Editing a minibinder against a Butyrivibrio crossotus toxin

The target is the putative toxin component of a toxin-antitoxin system from Butyrivibrio crossotus.

Target sequence: MTPEEIIDLAKDFRQCYNTNDAIEVANSIGINVIMRKQNTDDFKAHIVKFDKYTPFICVNENFSPVSRNVLCAHELGHAILHEDTVYNQFDTSTDMIKQKQEYEANLFAVAFLCDEDEFNMPFSQMNNYVLKRILDENIYV

Starting binder sequence: SEKEEQMLLVAIAEIASDIIMAYRGFETPEEMAEDVKEILSEVPPENKELFKELFNDFIDHLKEAYKNNPKIQEILKIVEEAFDEFMNQ

Predicted starting complex, target first:
């Protein structure tokens, strides 16, 4: 998918469900969101997919509600864009494939959570460093 | 029931999360084994046979998918040992 297609998809999900609550949207499309209490230095979120079963998003409950939504939006991006997401956490393929998937998930998350007019730059022109900074500003306990 | 199966799949997803954390170095294999044993302890006895089927599907899939990754294979052995112990109770 192109960056523009990812942005349009994220905006469509937000508009279709009339919310930027990623946990609500995930559950609405059949992706179970599971809260786990873990050390916030060690665990933020994972996506888990079994062969024939619907994906699960595991989120660390010890982050703030705002932060849990940001973390879930990133994993929701993987669930929608990256078919074999269970294995992304273990994938030993080239760093470029892994970096591309992370860029795409971050782009989805920013486009889903934020309004484009909040920024002096279109989402499609944001690199992964900019996208990650926007998301990370909202990750706290 | 479908609700019972879903509850057991949540347990497997929690085990998968521990495997990921151990692989990434966020918990030691010993910490992972303790967390896995705690998750297993919450499986109702009446669901043990159904859980065994779901767990075996899960673990066999990971073994094949990552057969060339010795670090993952070592982690999976530890998870299987905890599972075998649970089944022998």
């Amino acid at each position: 998918m192109t960056p523009e297609e990812i942005i349009d998809l994220a905006k469509d999900f937000r508009q279709c469900y009339n919310t930027n609550d990623a946990i609500e949207v995930a559950n609405s499309i059949g992706i179970n969101v599971i809260m786990r209490k873990q050390n916030t230095d060690d665990f933020k979120a994972h996506i888990v997919k079994f062969d024939k079963y619907t994906p699960f998003i595991c989120v660390n409950e010890n982050f703030s509600p705002v932060s849990r939504n940001v973390l879930c939006a990133h994993e929701l991006g993987h669930a929608i864009l990256h078919e074999d997401t269970v294995y992304n956490q273990f994938d030993t393929s080239t760093d470029m494939i892994k970096q591309k998937q992370e860029y795409e998930a971050n782009l989805f998350a920013v486009a889903f959570l934020c309004d484009e007019d909040e920024f002096n730059m279109p989402f499609s022109q944001m690199n992964n460093y900019v996208l990650k900074r926007i998301l990370d500003e909202n990750i706290y306990v | 029931s479908e609700k019972e199966e879903q509850m057991l799949l949540v347990a497997i997803a929690e085990i998968a999360s521990d495997i990921i954390m151990a692989y990434r170095g966020f918990e030691t294999p010993e910490e992972m084994a303790e967390d896995v044993k705690e998750i297993l302890s919450e499986v109702p006895p009446e669901n043990k046979e159904l859980f065994k089927e779901l767990f075996n599907d899960f673990i066999d899939h990971l073994k094949e998918a990552y057969k060339n990754n010795p670090k993952i294979q070592e982690i999976l052995k530890i998870v299987e040992e905890a599972f075998d112990e649970f089944m022998n109770q």

All structures and binding effects described here are computed predictions, not measurements.

1. Is a colleague right to expect L9H+F58G to bind more poorly than the baseline, for now the starting binder? No, predicted binding is comparable, and the baseline stays. In the binder's first helix, His9 keeps Leu9's contact with the target's Phe56 but loses Tyr53. In the third helix, Gly58 hardly reaches the target's Phe50, but the binder's Ile59 and Leu62 now meet that ring, perhaps compensating.

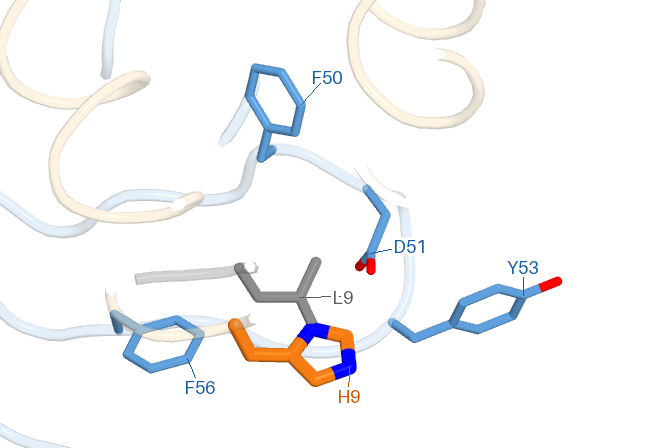
L9H near the target's Phe50, Tyr53 and Phe56, with the old side chain gray, the new one orange and target residues blue. In every panel, a dashed line is a polar contact in that particular model; the text counts only contacts that most of the models share.

2. Is complex formation favoured or disfavoured by Y66H+K67P? Neither, by prediction, so nothing is adopted. Histidine offers a polar ring, as tyrosine does, and preserves both the hydrogen bond to the target's Tyr87 backbone and the contact with its Phe90. Binder loop position 67 makes no lasting contact either way.

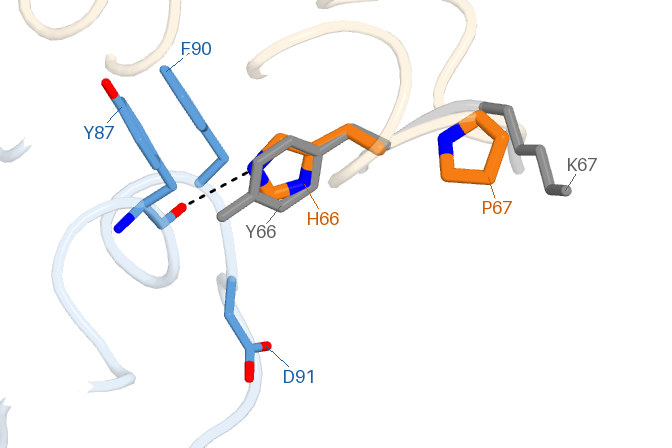
Y66H+K67P with the target's Tyr87, Phe90 and Asp91.

3. Does the I12E+I20L+M21F mutant bind more tightly than the baseline? No, predicted binding is weaker. In the baseline, Ile12 rests against the target's Phe50, Ile20 against its His46, Gln89 and Phe90, and Met21 against its Gln38 and Phe43. The mutant cannot be placed reliably, so its contacts are unknown. A charge beside Phe50 could be costly, but that is conjecture.

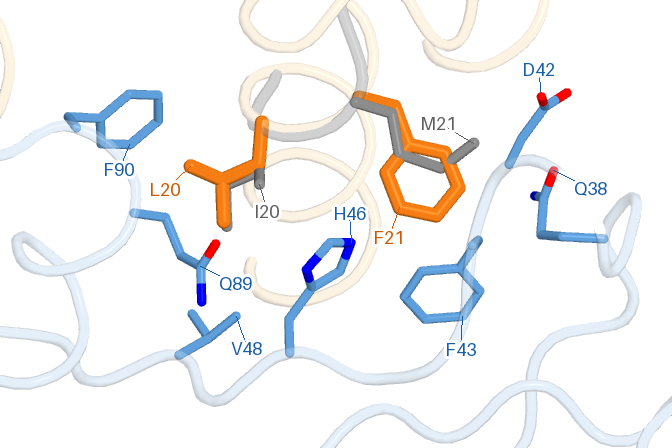
I20L+M21F laid onto the earlier design's pose, near the target's Phe43, His46 and Phe90.

4. Does F58L+Y66F give better affinity than the baseline has? No, predicted affinity is poorer. Leu58 still meets the target's Phe50. Phe66 lies against the target's Tyr87 and Phe90, but lacks the hydroxyl for the backbone hydrogen bond. The binder's Ala16 also loses the target's Val48. Either loss may contribute.

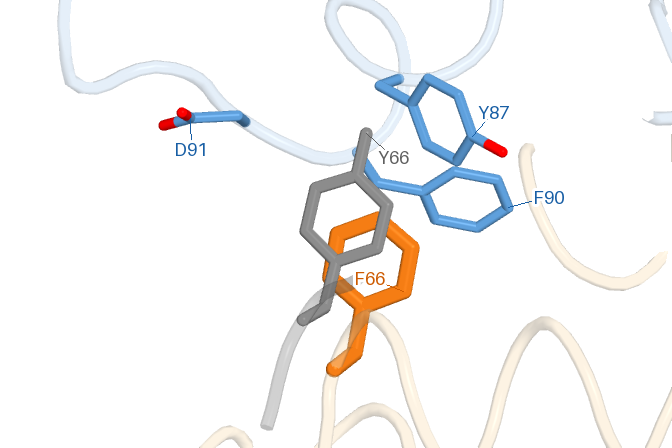
Y66F with the target's Tyr87, Phe90 and Asp91.

5. What consequence does I12V+Y23F+Y66H have for binding? Little is predicted, and the baseline stands. The smaller Val12 still reaches the target's Phe50, and Phe23 keeps the target's Phe90 while adding Thr92. His66 also touches Phe90, this time without bonding to the target's Tyr87, so that bond alone seems not to be decisive.

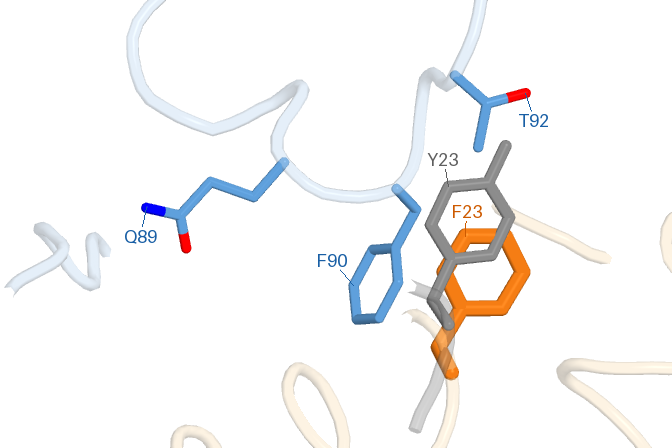
Y23F with the target's Gln89, Phe90 and Thr92.

6. How does A13G+F58H+A65Q+Y66W affect the thermodynamic favourability of binding? It is predicted to go down. Gly13 gives up Ala13's close fit against the target's Phe56, and glycine tends to destabilize helices. His58 meets the target's Phe50 and Tyr53, while Gln65 finds no steady partner. Trp66 touches the target's Asn88 and Phe90 but drops the Tyr87 bond. No one edit can be blamed.

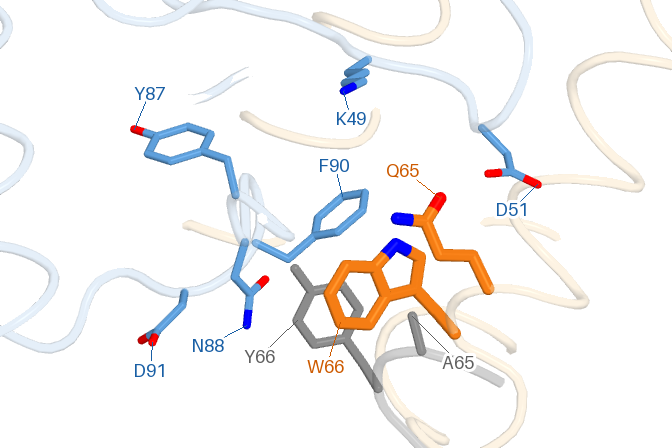
A65Q+Y66W near the target's Tyr87, Asn88 and Phe90.

7. Would a colleague be right that F26E+H61E binds more poorly than the baseline? No, it is predicted to bind more strongly and becomes the baseline. Loop residue Glu26 touches the target's Asp42, as Phe26 did. Glu61 keeps His61's contact with the target's Asp51 and adds a hydrogen bond to its backbone, while the binder's Glu14 gains the target's Ile34. These additions may outweigh the repulsion expected between neighbouring acids.

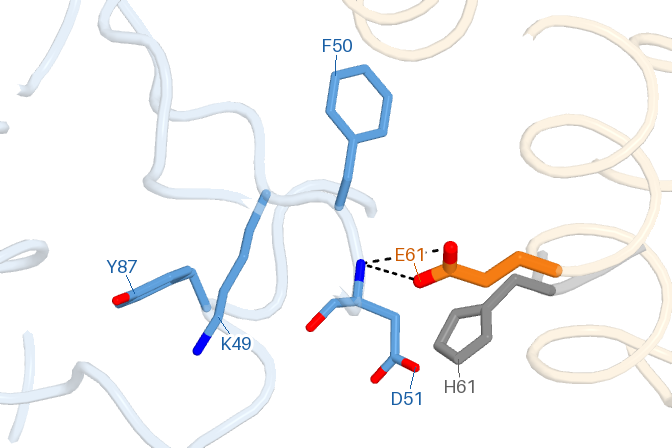
H61E with the target's Lys49, Phe50 and Asp51.

8. Does M21Y+Y23M+E26R+D57Q favour or disfavour the complex? It is predicted to disfavour it strongly. Tyr21 trades the target's Gln38 for His46 while keeping Phe43, and Arg26 leaves the target's Asp42 to bond with the Asp41 backbone. Position 57 stays marginal. Met23 only grazes the target's Phe90, so losing the aromatic pairing that Tyr23 supplied is a plausible cause.

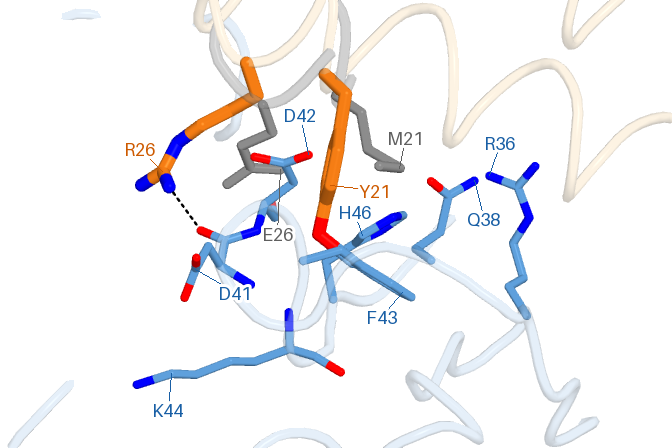
M21Y+E26R near the target's Asp41, Asp42, Phe43 and His46.

9. Does the D18L+R24T+Y66F mutant hold the target more tightly than the baseline? No, predicted binding is far weaker. Uncharged Leu18 cannot replace Asp18's salt bridge with the target's Arg36, and the short Thr24 loses Arg24's bond to the target's Gln89 backbone. Phe66 adds the target's Tyr87 to its Phe90 contact. The lost polar links probably matter, though neither is tested alone.

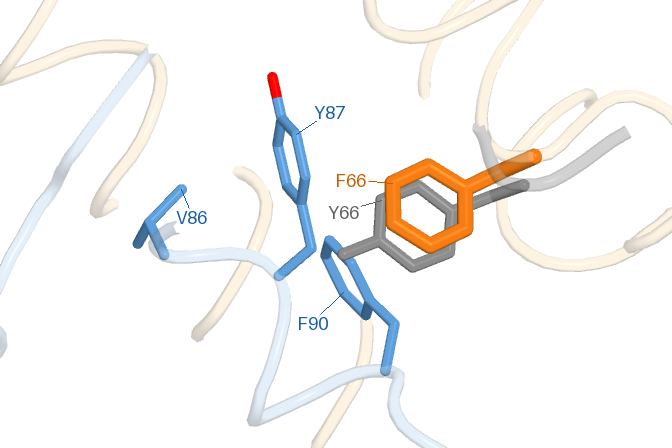
Y66F with the target's Val86, Tyr87 and Phe90.

10. Does E14Q+I39Y+E61H improve on the baseline's affinity? No, poorer affinity is predicted. Gln14 slips away from the target's Ile34 and Arg36, losing Glu14's backbone hydrogen bond, although Tyr39 in the second helix now bonds to that arginine. His61 still bonds to the target's Asp51, but no longer to its backbone. New hydrogen bonds do not guarantee a predicted gain.

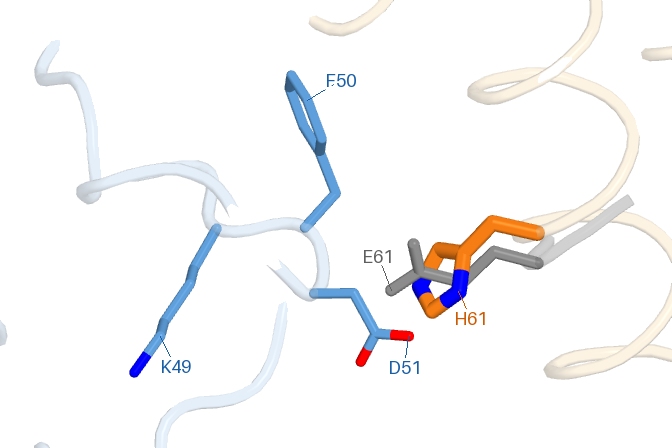
E61H with the target's Lys49, Phe50 and Asp51.

11. What does Q6M+V10A+E14A+I72L do to binding? Predicted binding is about the same, so the baseline remains. Ala14 touches the target's Arg36 but loses the backbone bond and the contact with Ile34. Met6 and Ala10 both gain the target's Phe56, and Ala10 retains Ile34, which may offset the loss. In the fourth helix, Leu72 meets the target's Phe90 as isoleucine did.

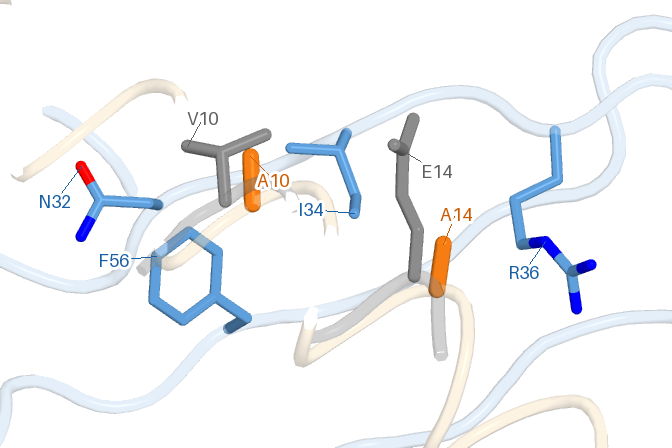
V10A+E14A near the target's Ile34, Arg36 and Phe56.

12. How is the favourability of binding affected by M21A+Y23F+I72L? It is predicted to rise, and this mutant is the new baseline. Phe23 and Leu72 maintain nonpolar contact with the target's Phe90. Ala21 gives up the target's Gln38 and Phe43, while the binder's Ser17 and Glu26 form new hydrogen bonds with the target's His46. The smaller side chain may make room for them, though the edits are not separated.

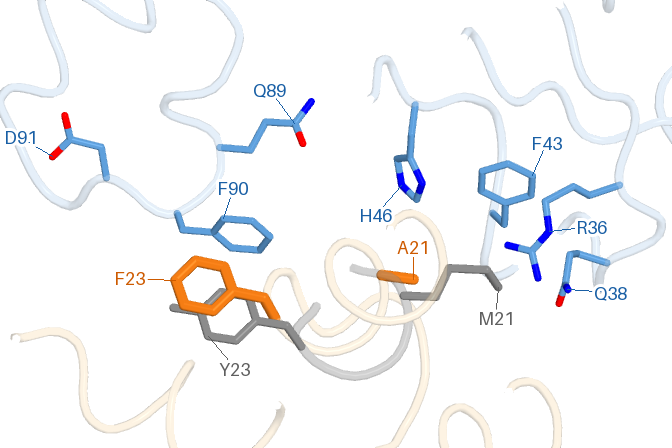
M21A+Y23F near the target's Phe43, His46 and Phe90.

13. Is it true, as a colleague suspects, that R24F+I39V+F58Y+A65K binds more poorly than the baseline? No, stronger binding is predicted, and these edits are carried forward. Positions 24 and 39 remain peripheral, and Tyr58 keeps the target's Phe50. Unlike alanine, the long Lys65 reaches the target, hydrogen bonding to Asn88 and the Tyr87 backbone. The binder's Glu14 also gains a salt bridge with the target's Arg36. Both changes plausibly help.

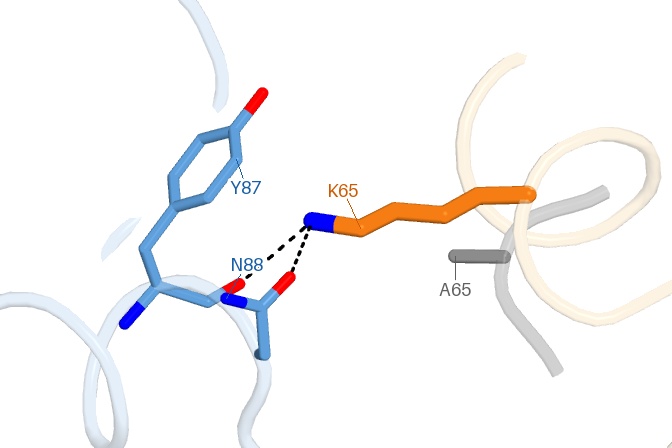
A65K with the target's Tyr87 and Asn88.

14. Is the complex favoured or disfavoured by V10F+F24I+L54V+Y66F? It is heavily disfavoured in the prediction. The bulky Phe10 spreads from the target's Ile34 onto Asn32 and Phe56, while positions 24 and 54 contribute little before or after. Phe66 loses the bond that Tyr66 now makes to the target's Gln89 backbone, and the binder's Lys65 loses its bond to the target's Tyr87. The extra nonpolar contact apparently fails to compensate.

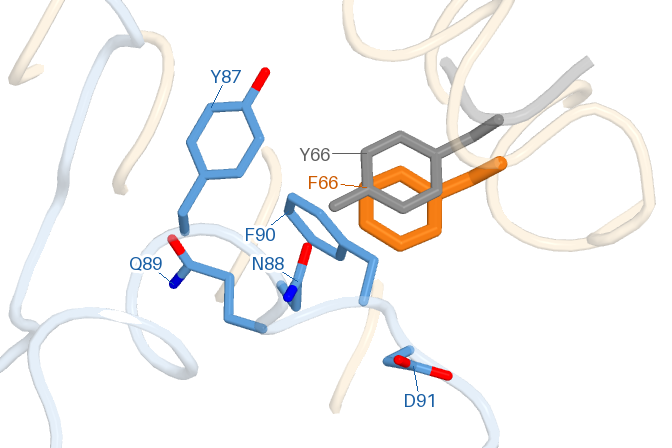
Y66F near the target's Tyr87, Gln89 and Phe90.

15. Does Q6L+D18H+E61D+K65N bind the target more tightly than the baseline? No, it is predicted to bind much more weakly. Leu6 gains the target's Phe56, and Asp61 remains an acid beside the target's Asp51. His18 touches the target's Arg36 without a salt bridge, and the binder's Glu14 lets go of that arginine too. The shorter Asn65 loses the lysine's hydrogen bonds. The loss of these polar anchors is a likely explanation.

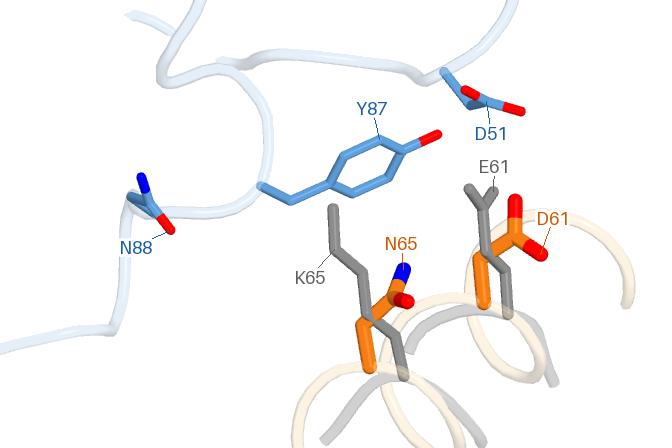
E61D+K65N with the target's Asp51, Tyr87 and Asn88.

16. Does I12V+E14Q+S17L+Y66H offer better affinity than the baseline? No, predicted affinity is far poorer. Val12 keeps the target's Phe50, but neutral Gln14 loses the salt bridge to its Arg36. Leu17 makes broad contact, including the target's Phe43 and Val48, yet sacrifices Ser17's hydrogen bonds to Arg36 and His46. His66 bonds to the target's Asp91 in place of the Gln89 backbone.

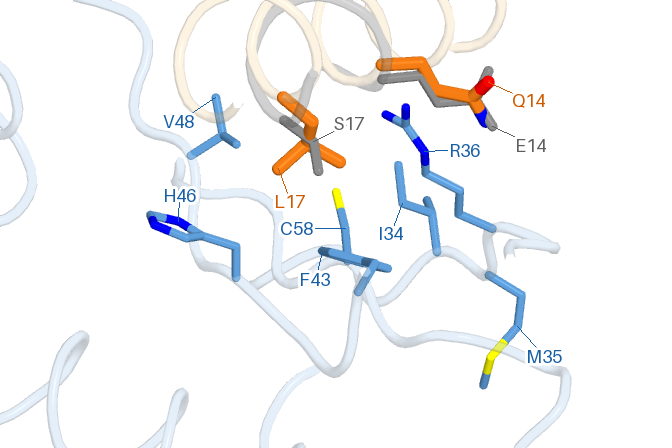
E14Q+S17L near the target's Arg36, His46 and Val48.

17. What follows for binding from E14Q+Y66H? It is predicted to weaken, though less than in mutant 16. Gln14 again loses the salt bridge to the target's Arg36, and His66 again switches to the target's Asp91. Since Y66H was tolerated earlier, E14Q is the likelier cause. The comparison also points to S17L for mutant 16's further loss, as I12V was tolerated in mutant 5.

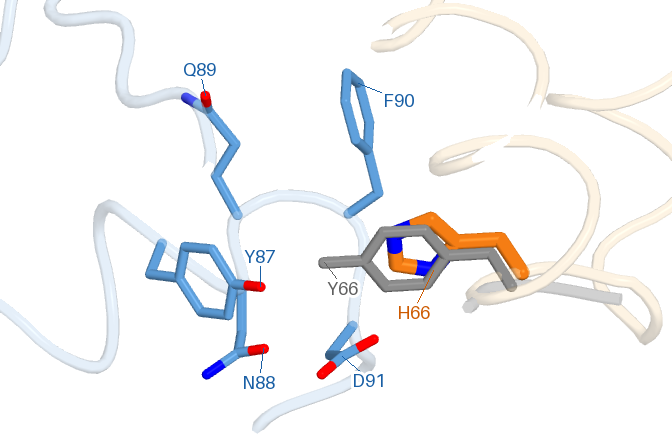
Y66H near the target's Gln89, Phe90 and Asp91.

18. How does L9F+E14Q+I20V+K65S alter the thermodynamic favourability of binding? It is predicted to fall sharply. Phe9 keeps the target's Phe50 and Tyr53, and Val20 keeps its His46, Gln89 and Phe90. However, Ser65 seems too short to reach the lysine's partners, Gln14 forfeits the salt bridge, and the binder's Ser17 loses its bond to the target's Arg36. These losses probably add up.

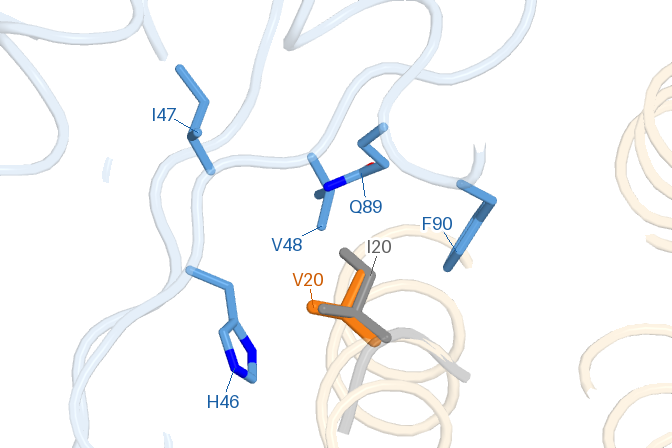
I20V near the target's His46, Gln89 and Phe90.

19. Is a colleague correct that E31Q+D35S binds more poorly than the baseline? No, predicted binding is comparable, and the baseline is kept. In the second helix, Gln31 removes a negative charge near the target's Asp42, and Ser35 bonds to the target's Arg36 and Gln38, where Asp35 only brushed Gln38. Both look helpful, so the contacts do not explain the lack of gain.

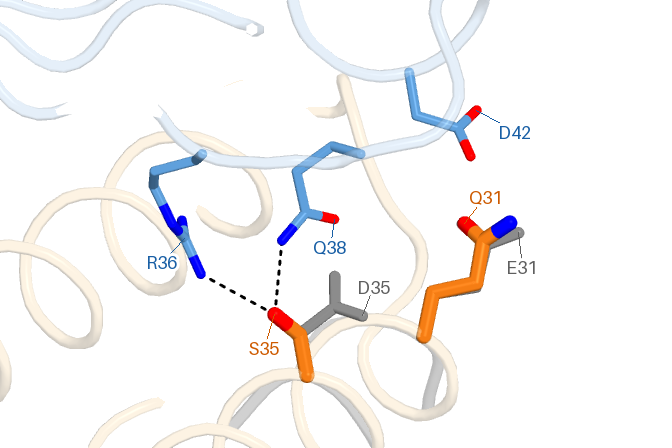
E31Q+D35S with the target's Arg36, Gln38 and Asp42.

The best design is mutant 13, which carries M21A+Y23F+R24F+F26E+I39V+F58Y+H61E+A65K+I72L. It has a confidently modelled interface and is predicted to bind far better than the starting binder.

Final binder sequence: SEKEEQMLLVAIAEIASDIIAAFFGEETPEEMAEDVKEVLSEVPPENKELFKELFNDYIDELKEKYKNNPKLQEILKIVEEAFDEFMNQ

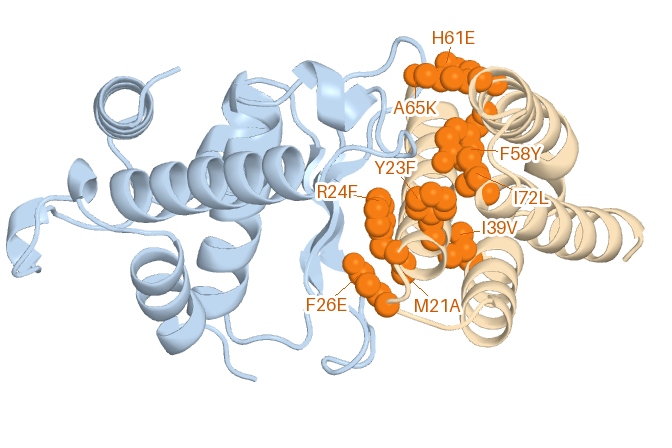
The final complex, with the target pale blue, the binder pale orange and side chains that differ from the start as orange spheres.

The predictions favour a binder that covers the target's nonpolar patches and surrounds them with polar anchors. In the first helix, binder positions 9, 10, 12, 13 and 16 suit modest hydrophobic side chains facing the target's Ile34, Val48, Phe50, Tyr53 and Phe56, supported by Tyr58. The target's Phe90 is enclosed by the binder's Ile19, Ile20, Leu62 and Leu72, with rings at 23 and 66.

Around the target's Arg36 and His46, the models prefer acids at binder positions 14, 18 and 26, a small hydrogen-bonding serine at 17 and alanine at 21. At the target's Tyr87 to Gln89, they prefer a long donor such as Lys65 and the hydroxyl of Tyr66. Glu61 is accepted despite the target's nearby Asp51.

Because edits come in groups, these preferences are inferences. They argue against replacing Asp18, putting glutamine at 14, enlarging Ser17, shortening Lys65, removing the ring at 23, or placing phenylalanine or tryptophan at 66.